Mutating a nanobody against ClpS

The target is ClpS from Roseobacteraceae, the adapter protein that delivers substrates to the ATP-dependent Clp protease. Its site combines a loop rich in asparagine and aspartate with neighboring helices that present both hydrophobic and polar side chains.

Target sequence: MMMADGPKDGDDTELLTKTRPKTKRPPLYKVMLLNDDFTPMEFVVLVLERFFGLNHAQAFEIMLTVHKKGLAVVGVFSHEIAETKVAQVMDFARRHQHPLQCTMEKEE

Starting nanobody (VHH) sequence: QLQLVESGGGLVQAGGSMRLSCAASGSISGSLMGWHRQAPGKQRELVAAIYGGDTFYDDSVKGRFTISRDNTKNTVYLQMNSLKVEDTAVYYCARTSWLGGSWQYWGQGTQVTVSS

A model of the two together, with the target as the first chain:
């Protein structure tokens, strides 16, 4: 069960939680795609399907979000998985000579 | 350069229906196509978009408007039903094939006027 949003931090609770249970869980990271005017949409769909397992409708929603907001969150992962996803996308895009940018940001 | 030409606009009474067409001078396959509108004194807004078989609708038109495309005719349609006075605007067809946040090609627009 989730403990991150516990309702009370009384004195007894503080003694039991002096190790700060929230800090025991590693933080999660958002993996994001950024807009650019040179990466073909078909390539972006391929990236989303291949590296993130998304279907076509999910890929469409992400691409429209990039259009509207300049970036979109593709998924949320542990630090190590997020780094791997970013590296995979960046390497794949560069091998196909596309400037697609993928980055990660700590979810707070 | 790809050209987009809208047609089908005009005057219609509230509650009526109208179909807009956007003829492209080249292939629209693999493209994001959208209908935007701009009412007097307002910012241009995306009304509907289509990519392959997937569609988006602004909440203000959901259930009343339908976007569709015919790739063999390089044409995108906007079927507008149950029209309201607030749908009065210039409607623009737009296209992009790139990830970018701006639409790369725009038509010149067609006026839709809904009278009470």

Numbering is sequential along each chain and follows no antibody scheme. All structures and effects on binding described here are computed, and none is measured.

In the starting model, the binder's CDR1 and CDR2 rest on the target helices around Phe60, while CDR3 makes backbone hydrogen bonds with target Asp36, Thr39, Met41 and His67. Each step mutates the template, meaning the best design so far, and is judged against it.

1. Mutating binder phenylalanine 56 to tyrosine, in CDR2, is predicted to be beneficial. The phenylalanine lies against target Phe60, Leu64 and Lys68. Tyrosine keeps the packing with Phe60 and Leu64 and forms a hydrogen bond with Lys68. A ring tipped with a hydroxyl probably suits this border between a hydrophobic patch and a charged side chain. Tyr56 enters the template.

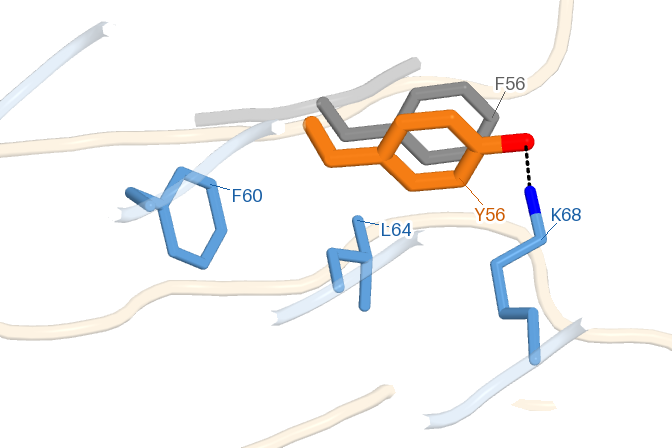
Binder phenylalanine 56 (gray) to tyrosine (orange), with target Phe60, Leu64 and Lys68 in blue. Throughout, dashed lines are the polar contacts of just the one model drawn; the discussion ignores those that don't recur across predictions.

2. With binder glycine 101 changed to leucine, in CDR3, predicted binding is greatly reduced. The glycine only grazes target Asn35, Asp37 and His67, and the leucine variant cannot be placed reliably on the target. A bulky side chain may crowd the loop or alter its shape, but there are no dependable new contacts to confirm this. The template keeps Gly101.

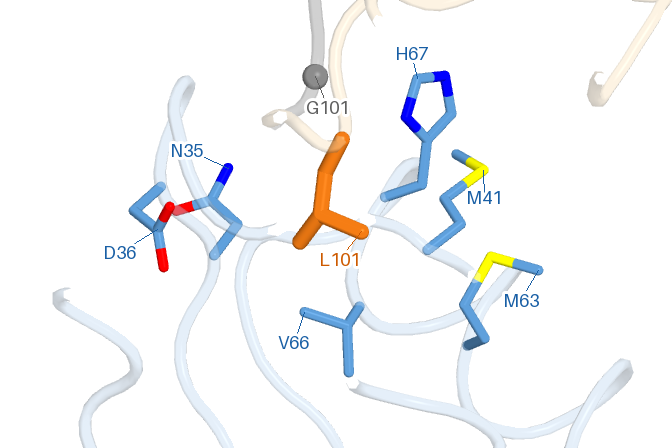
Binder glycine 101 to leucine, overlaid on the template's pose, with target Asn35, Asp36, Met41, Met63, Val66 and His67.

3. Changing binder glycine 100 to asparagine, also in CDR3, is predicted to destabilize the complex. The glycine backbone makes hydrogen bonds with the backbone of target Asp36 and with target His67. With asparagine, the model settles on no trustworthy arrangement. Such a close backbone approach plausibly leaves little room for a side chain, and Gly100 stays.

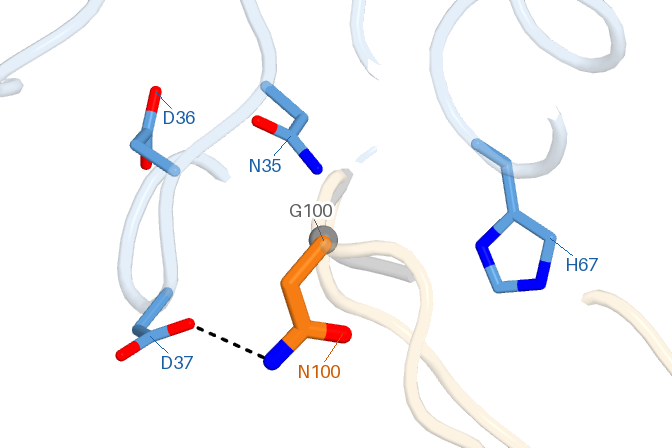
Binder glycine 100 to asparagine, with target Asn35, Asp36, Asp37 and His67.

4. A variant with two CDR3 mutations, serine 97 to leucine and glycine 101 to proline, comes out ahead in the prediction. Position 97 keeps its backbone hydrogen bond to target Met41, and position 101 still only brushes the target. Elsewhere, binder Leu99 gains packing with target Thr39, while binder Tyr51 loses it with target Met41. These contacts do not clearly explain the gain. Proline may stiffen the loop in a useful shape, but neither mutation is tested alone. Both are carried forward.

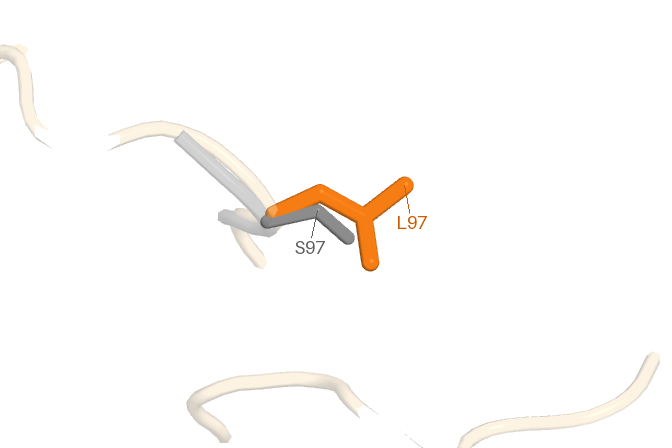
Binder serine 97 to leucine, with no target residue near enough to be drawn.

5. Mutating binder leucine 99 to valine, in CDR3, is predicted to be deleterious. Leucine sits among target Asn35, Thr39, Val44 and Val66. Valine retains these partners and the backbone hydrogen bonds, and adds target Asp36. However, binder Leu32, Tyr51 and Asp54 lose their packing with target Phe60, His56 and Ala57, respectively. The shorter side chain may fill the pocket less well and change how the other loops sit. Leu99 remains.

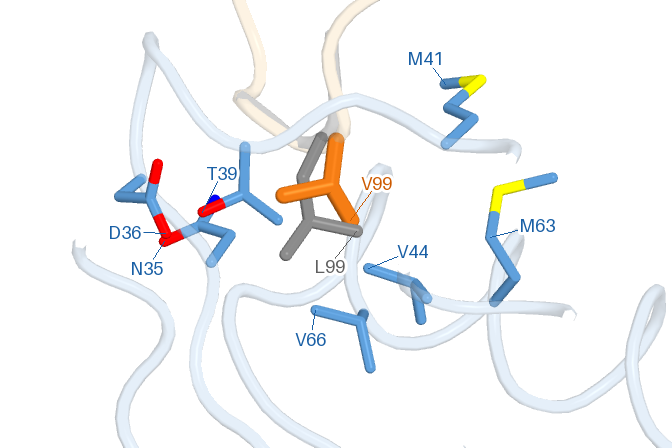
Binder leucine 99 to valine, with target residues including Asn35, Asp36, Thr39, Val44 and Val66.

6. This step changes binder leucine 99 to lysine and serine 102 to arginine, both in CDR3, and predicted binding is reduced. Lysine gives up leucine's pocket contacts and backbone hydrogen bonds and lies against target Glu42. Where the serine only skimmed target His67, arginine forms a salt bridge with target Asp37 and a hydrogen bond to the Asp36 backbone. The whole binder shifts, gaining contacts with target Lys68 and Glu61 but losing CDR2 packing with target Val45, His56 and Ala57. The new polar bonds probably cannot repay the loss of the pocket, although the two mutations are not separated. Neither is kept.

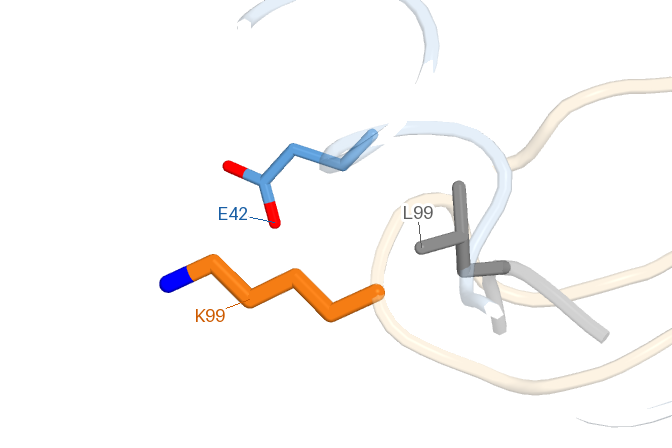
Binder leucine 99 to lysine, with the template overlaid on the new pose and target Glu42 drawn.

7. Together, the CDR2 mutations glycine 52 to aspartate and aspartate 54 to serine are predicted to stabilize the complex. Beforehand, binder Gly52 has no steady contact, and Asp54 hydrogen-bonds to target His56 while touching target Ala57 and Phe60. Afterward, binder Asp52 both bonds to and packs against His56, Ser54 touches only Phe60, and binder Tyr51 loses its His56 contact. In effect the carboxylate moves along the loop, perhaps to a better place for meeting the histidine. The pair joins the template.

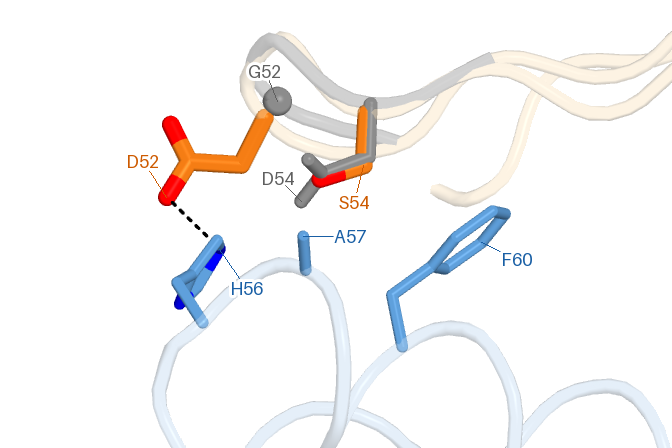
Binder glycine 52 to aspartate and aspartate 54 to serine, with target His56, Ala57 and Phe60.

8. Changing binder serine 54 to threonine puts the design behind in the prediction. Serine rests on target Phe60, and threonine reaches target Ala57 as well, so the contacts do not account for the loss. Branching next to the backbone may fit this part of CDR2 poorly. Ser54 is retained.

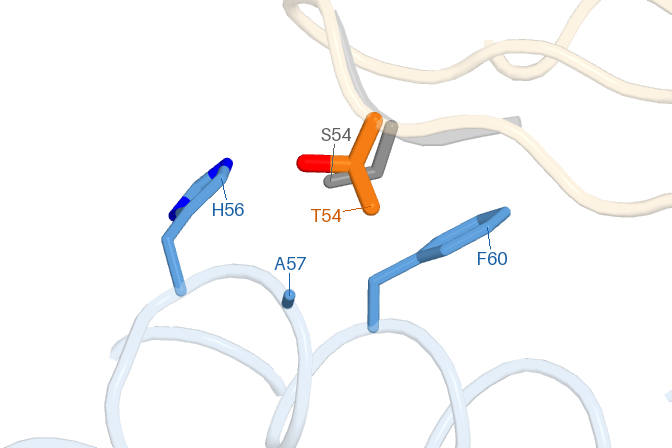
Binder serine 54 to threonine, with target His56, Ala57 and Phe60.

9. Mutating binder tyrosine 51 to glycine in CDR2, along with tryptophan 103 to phenylalanine in CDR3, is predicted to be strongly deleterious. The tyrosine covers target Val45 and Phe60, whereas glycine scarcely reaches Phe60. The tryptophan packs against and hydrogen-bonds to target His67, whereas phenylalanine, whose ring has no donor, lies against target Phe38. Binder Asp52 also trades its side-chain hold on target His56 for a backbone hydrogen bond. Either mutation could be costly, and both are discarded.

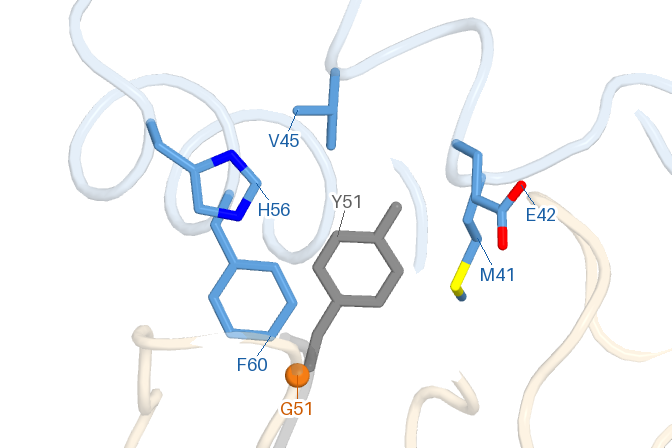
Binder tyrosine 51 to glycine, with target Met41, Glu42, Val45, His56 and Phe60.

10. When binder tyrosine 51 is changed to phenylalanine, predicted binding is improved. The ring keeps target Val45 and Phe60 and now also meets target Met41, Glu42 and Met63. Without a hydroxyl to accommodate, it can probably settle more closely into this mostly nonpolar surface. Compare step 1, where the opposite exchange is favored beside a lysine: the value of a hydroxyl seems to depend on its surroundings. Phe51 enters the template.

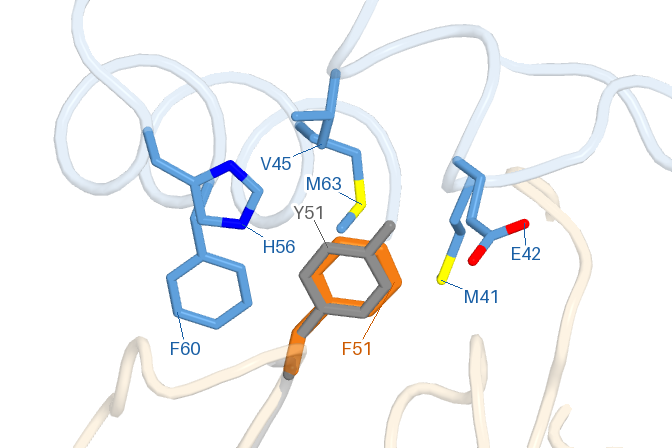
Binder tyrosine 51 to phenylalanine, with target Met41, Glu42, Val45, His56, Phe60 and Met63.

11. Mutating binder leucine 99 to phenylalanine is predicted to destabilize the complex severely. The ring keeps all of leucine's packing partners, which now include target Met63, and extends to target Leu33, Leu34 and Leu100. The backbone hydrogen bond to target His67 is lost, however. The ring may be too large to fit without displacing the loop, so additional contacts need not mean a better fit. The template keeps Leu99.

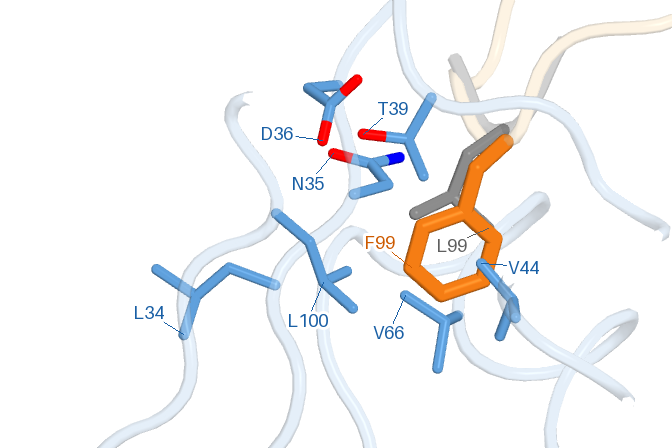
Binder leucine 99 to phenylalanine, with target residues including Leu34, Asn35, Thr39, Val44, Val66 and Leu100.

12. With binder proline 101 changed to threonine, the design comes out behind in the prediction. Both residues make only glancing contact with target Asn35, Asp37 and His67, and threonine also brushes target Lys68. So small a difference at the interface suggests that proline acts through the shape of the loop. Pro101 stays.

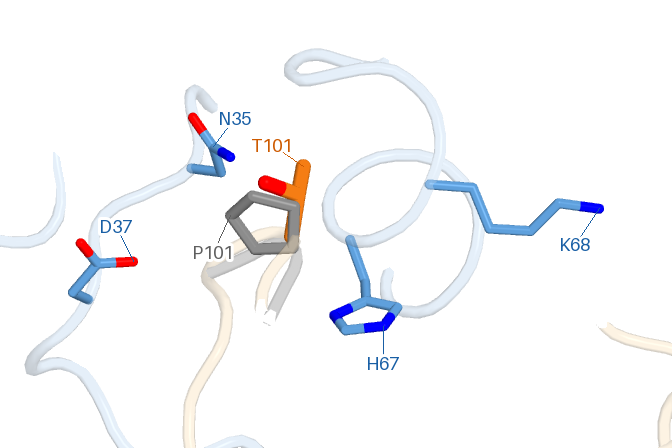
Binder proline 101 to threonine, with target Asn35, Asp37, His67 and Lys68.

13. Changing binder serine 54 to asparagine is predicted to be about neutral. Asparagine keeps the contact with target Phe60 and adds target Ala57, while binder Leu32 loses its packing with Phe60. These effects may offset each other. The result also suggests that size alone is not threonine's problem in step 8. The template still carries Ser54.

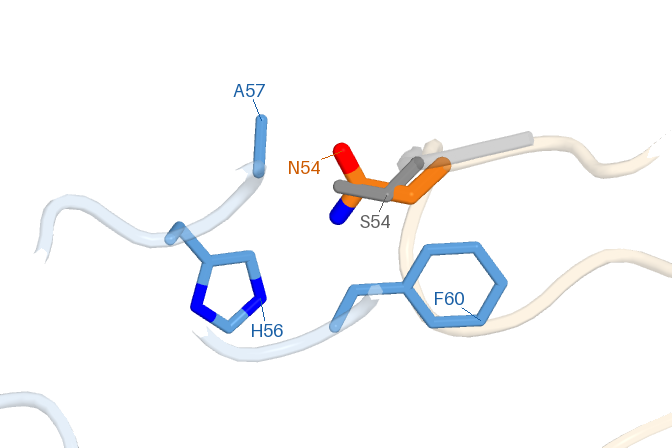
Binder serine 54 to asparagine, with target His56, Ala57 and Phe60.

14. This step combines binder phenylalanine 51 to leucine with leucine 99 to valine, and predicted binding is sharply reduced. Of the ring's broad set of target partners, Leu51 retains only Phe60. Val99 keeps the backbone hydrogen bonds but exchanges packing with target Thr39 and Met63 for Asp36. Binder Asp52 also leaves target His56 and ends up near the like charge of target Glu42. Valine is already unfavorable alone in step 5, and losing the ring probably adds to the cost. Neither mutation is adopted.

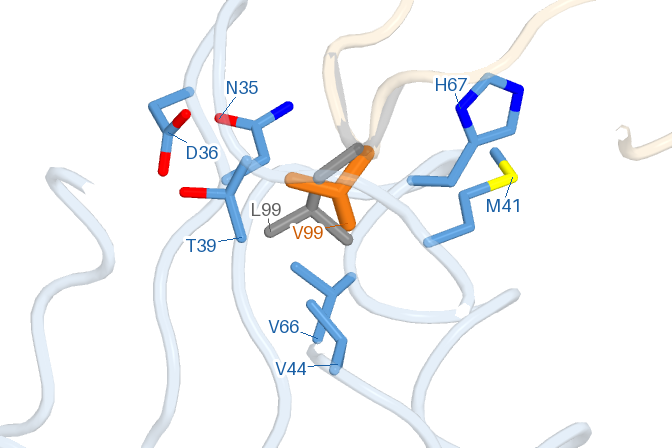
Binder leucine 99 to valine, with target residues including Asn35, Asp36, Thr39, Val44, Val66 and His67.

15. The CDR3 mutations leucine 97 to serine and tryptophan 98 to glycine are jointly predicted to be deleterious. Position 97 holds its backbone hydrogen bond to target Met41 with either side chain. The tryptophan spreads across target Asp37, Phe38, Thr39 and Pro40, whereas glycine makes only faint contacts, and binder Leu99 loses its hydrogen bond to target His67. Removing the indole is a likely cause, but the return to serine may contribute. The template is unchanged.

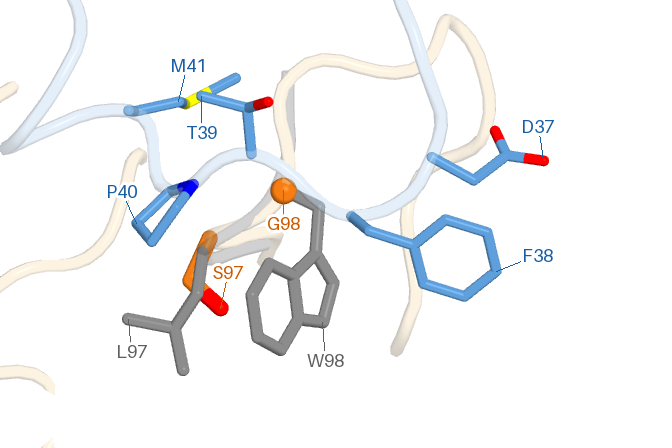
Binder leucine 97 to serine and tryptophan 98 to glycine, with target Asp37, Phe38, Thr39, Pro40 and Met41.

16. Mutating binder serine 54 to tyrosine and proline 101 to arginine leaves the design far behind in the prediction. Tyrosine adds target His56 and Ala57 to the Phe60 contact, while binder Asp52 stops packing against His56. Arginine, like proline, only skims the surface, though it now approaches target Lys68 and Gly70. Crowding in CDR2, a looser CDR3 or repulsion from the lysine could each contribute, and this step cannot distinguish them. Both mutations are dropped.

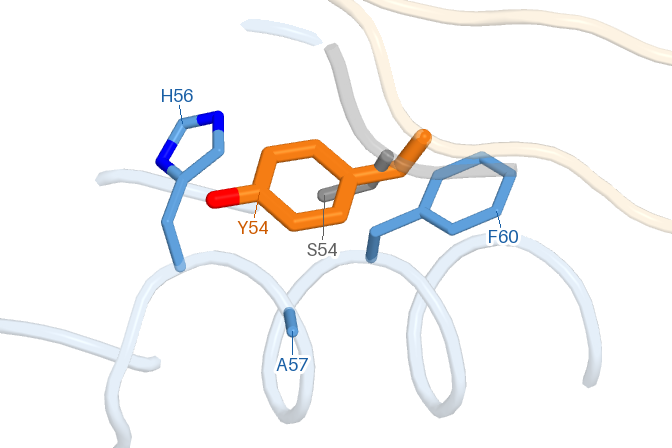
Binder serine 54 to tyrosine, with target His56, Ala57 and Phe60.

The best design overall is the template from step 10. It differs from the start by Phe51, Asp52, Ser54, Tyr56, Leu97 and Pro101. Its predicted binding is far better than that of the starting nanobody, and its interface is modelled with confidence.

Final sequence: QLQLVESGGGLVQAGGSMRLSCAASGSISGSLMGWHRQAPGKQRELVAAIFDGSTYYDDSVKGRFTISRDNTKNTVYLQMNSLKVEDTAVYYCARTLWLGPSWQYWGQGTQVTVSS

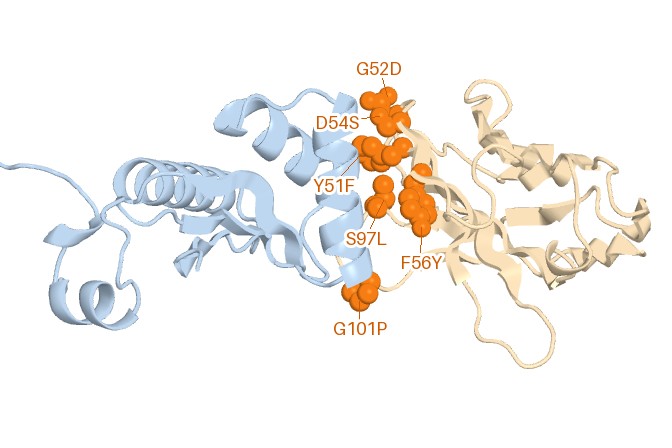
The whole final complex, with the target in pale blue, the binder in pale orange and the side chains that differ from the start as orange spheres.

Against this target, the predictions favor a CDR3 whose backbone at positions 97, 99 and 100 pairs with target Met41, Thr39 and Asp36. Binder position 99 does best with a medium-sized hydrophobic side chain, leucine being preferred to both valine and phenylalanine. Around it, the favored loop has a broad Trp98 covering the target loop, a glycine at 100, a proline at 101 and Trp103 hydrogen-bonding to target His67. The evidence for both tryptophans, and for Leu97, comes from paired mutations.

On the helices, the predictions favor surrounding target Phe60 with binder Leu32, a nonpolar ring at 51 and a tyrosine at 56 that also reaches target Lys68. They favor an aspartate at binder position 52 facing target His56, together with serine or asparagine at 54. They disfavor threonine at 54, asparagine at 100, and leucine or threonine at 101, as well as the combinations that remove the ring at 51 or put a positive charge at 99 or 101.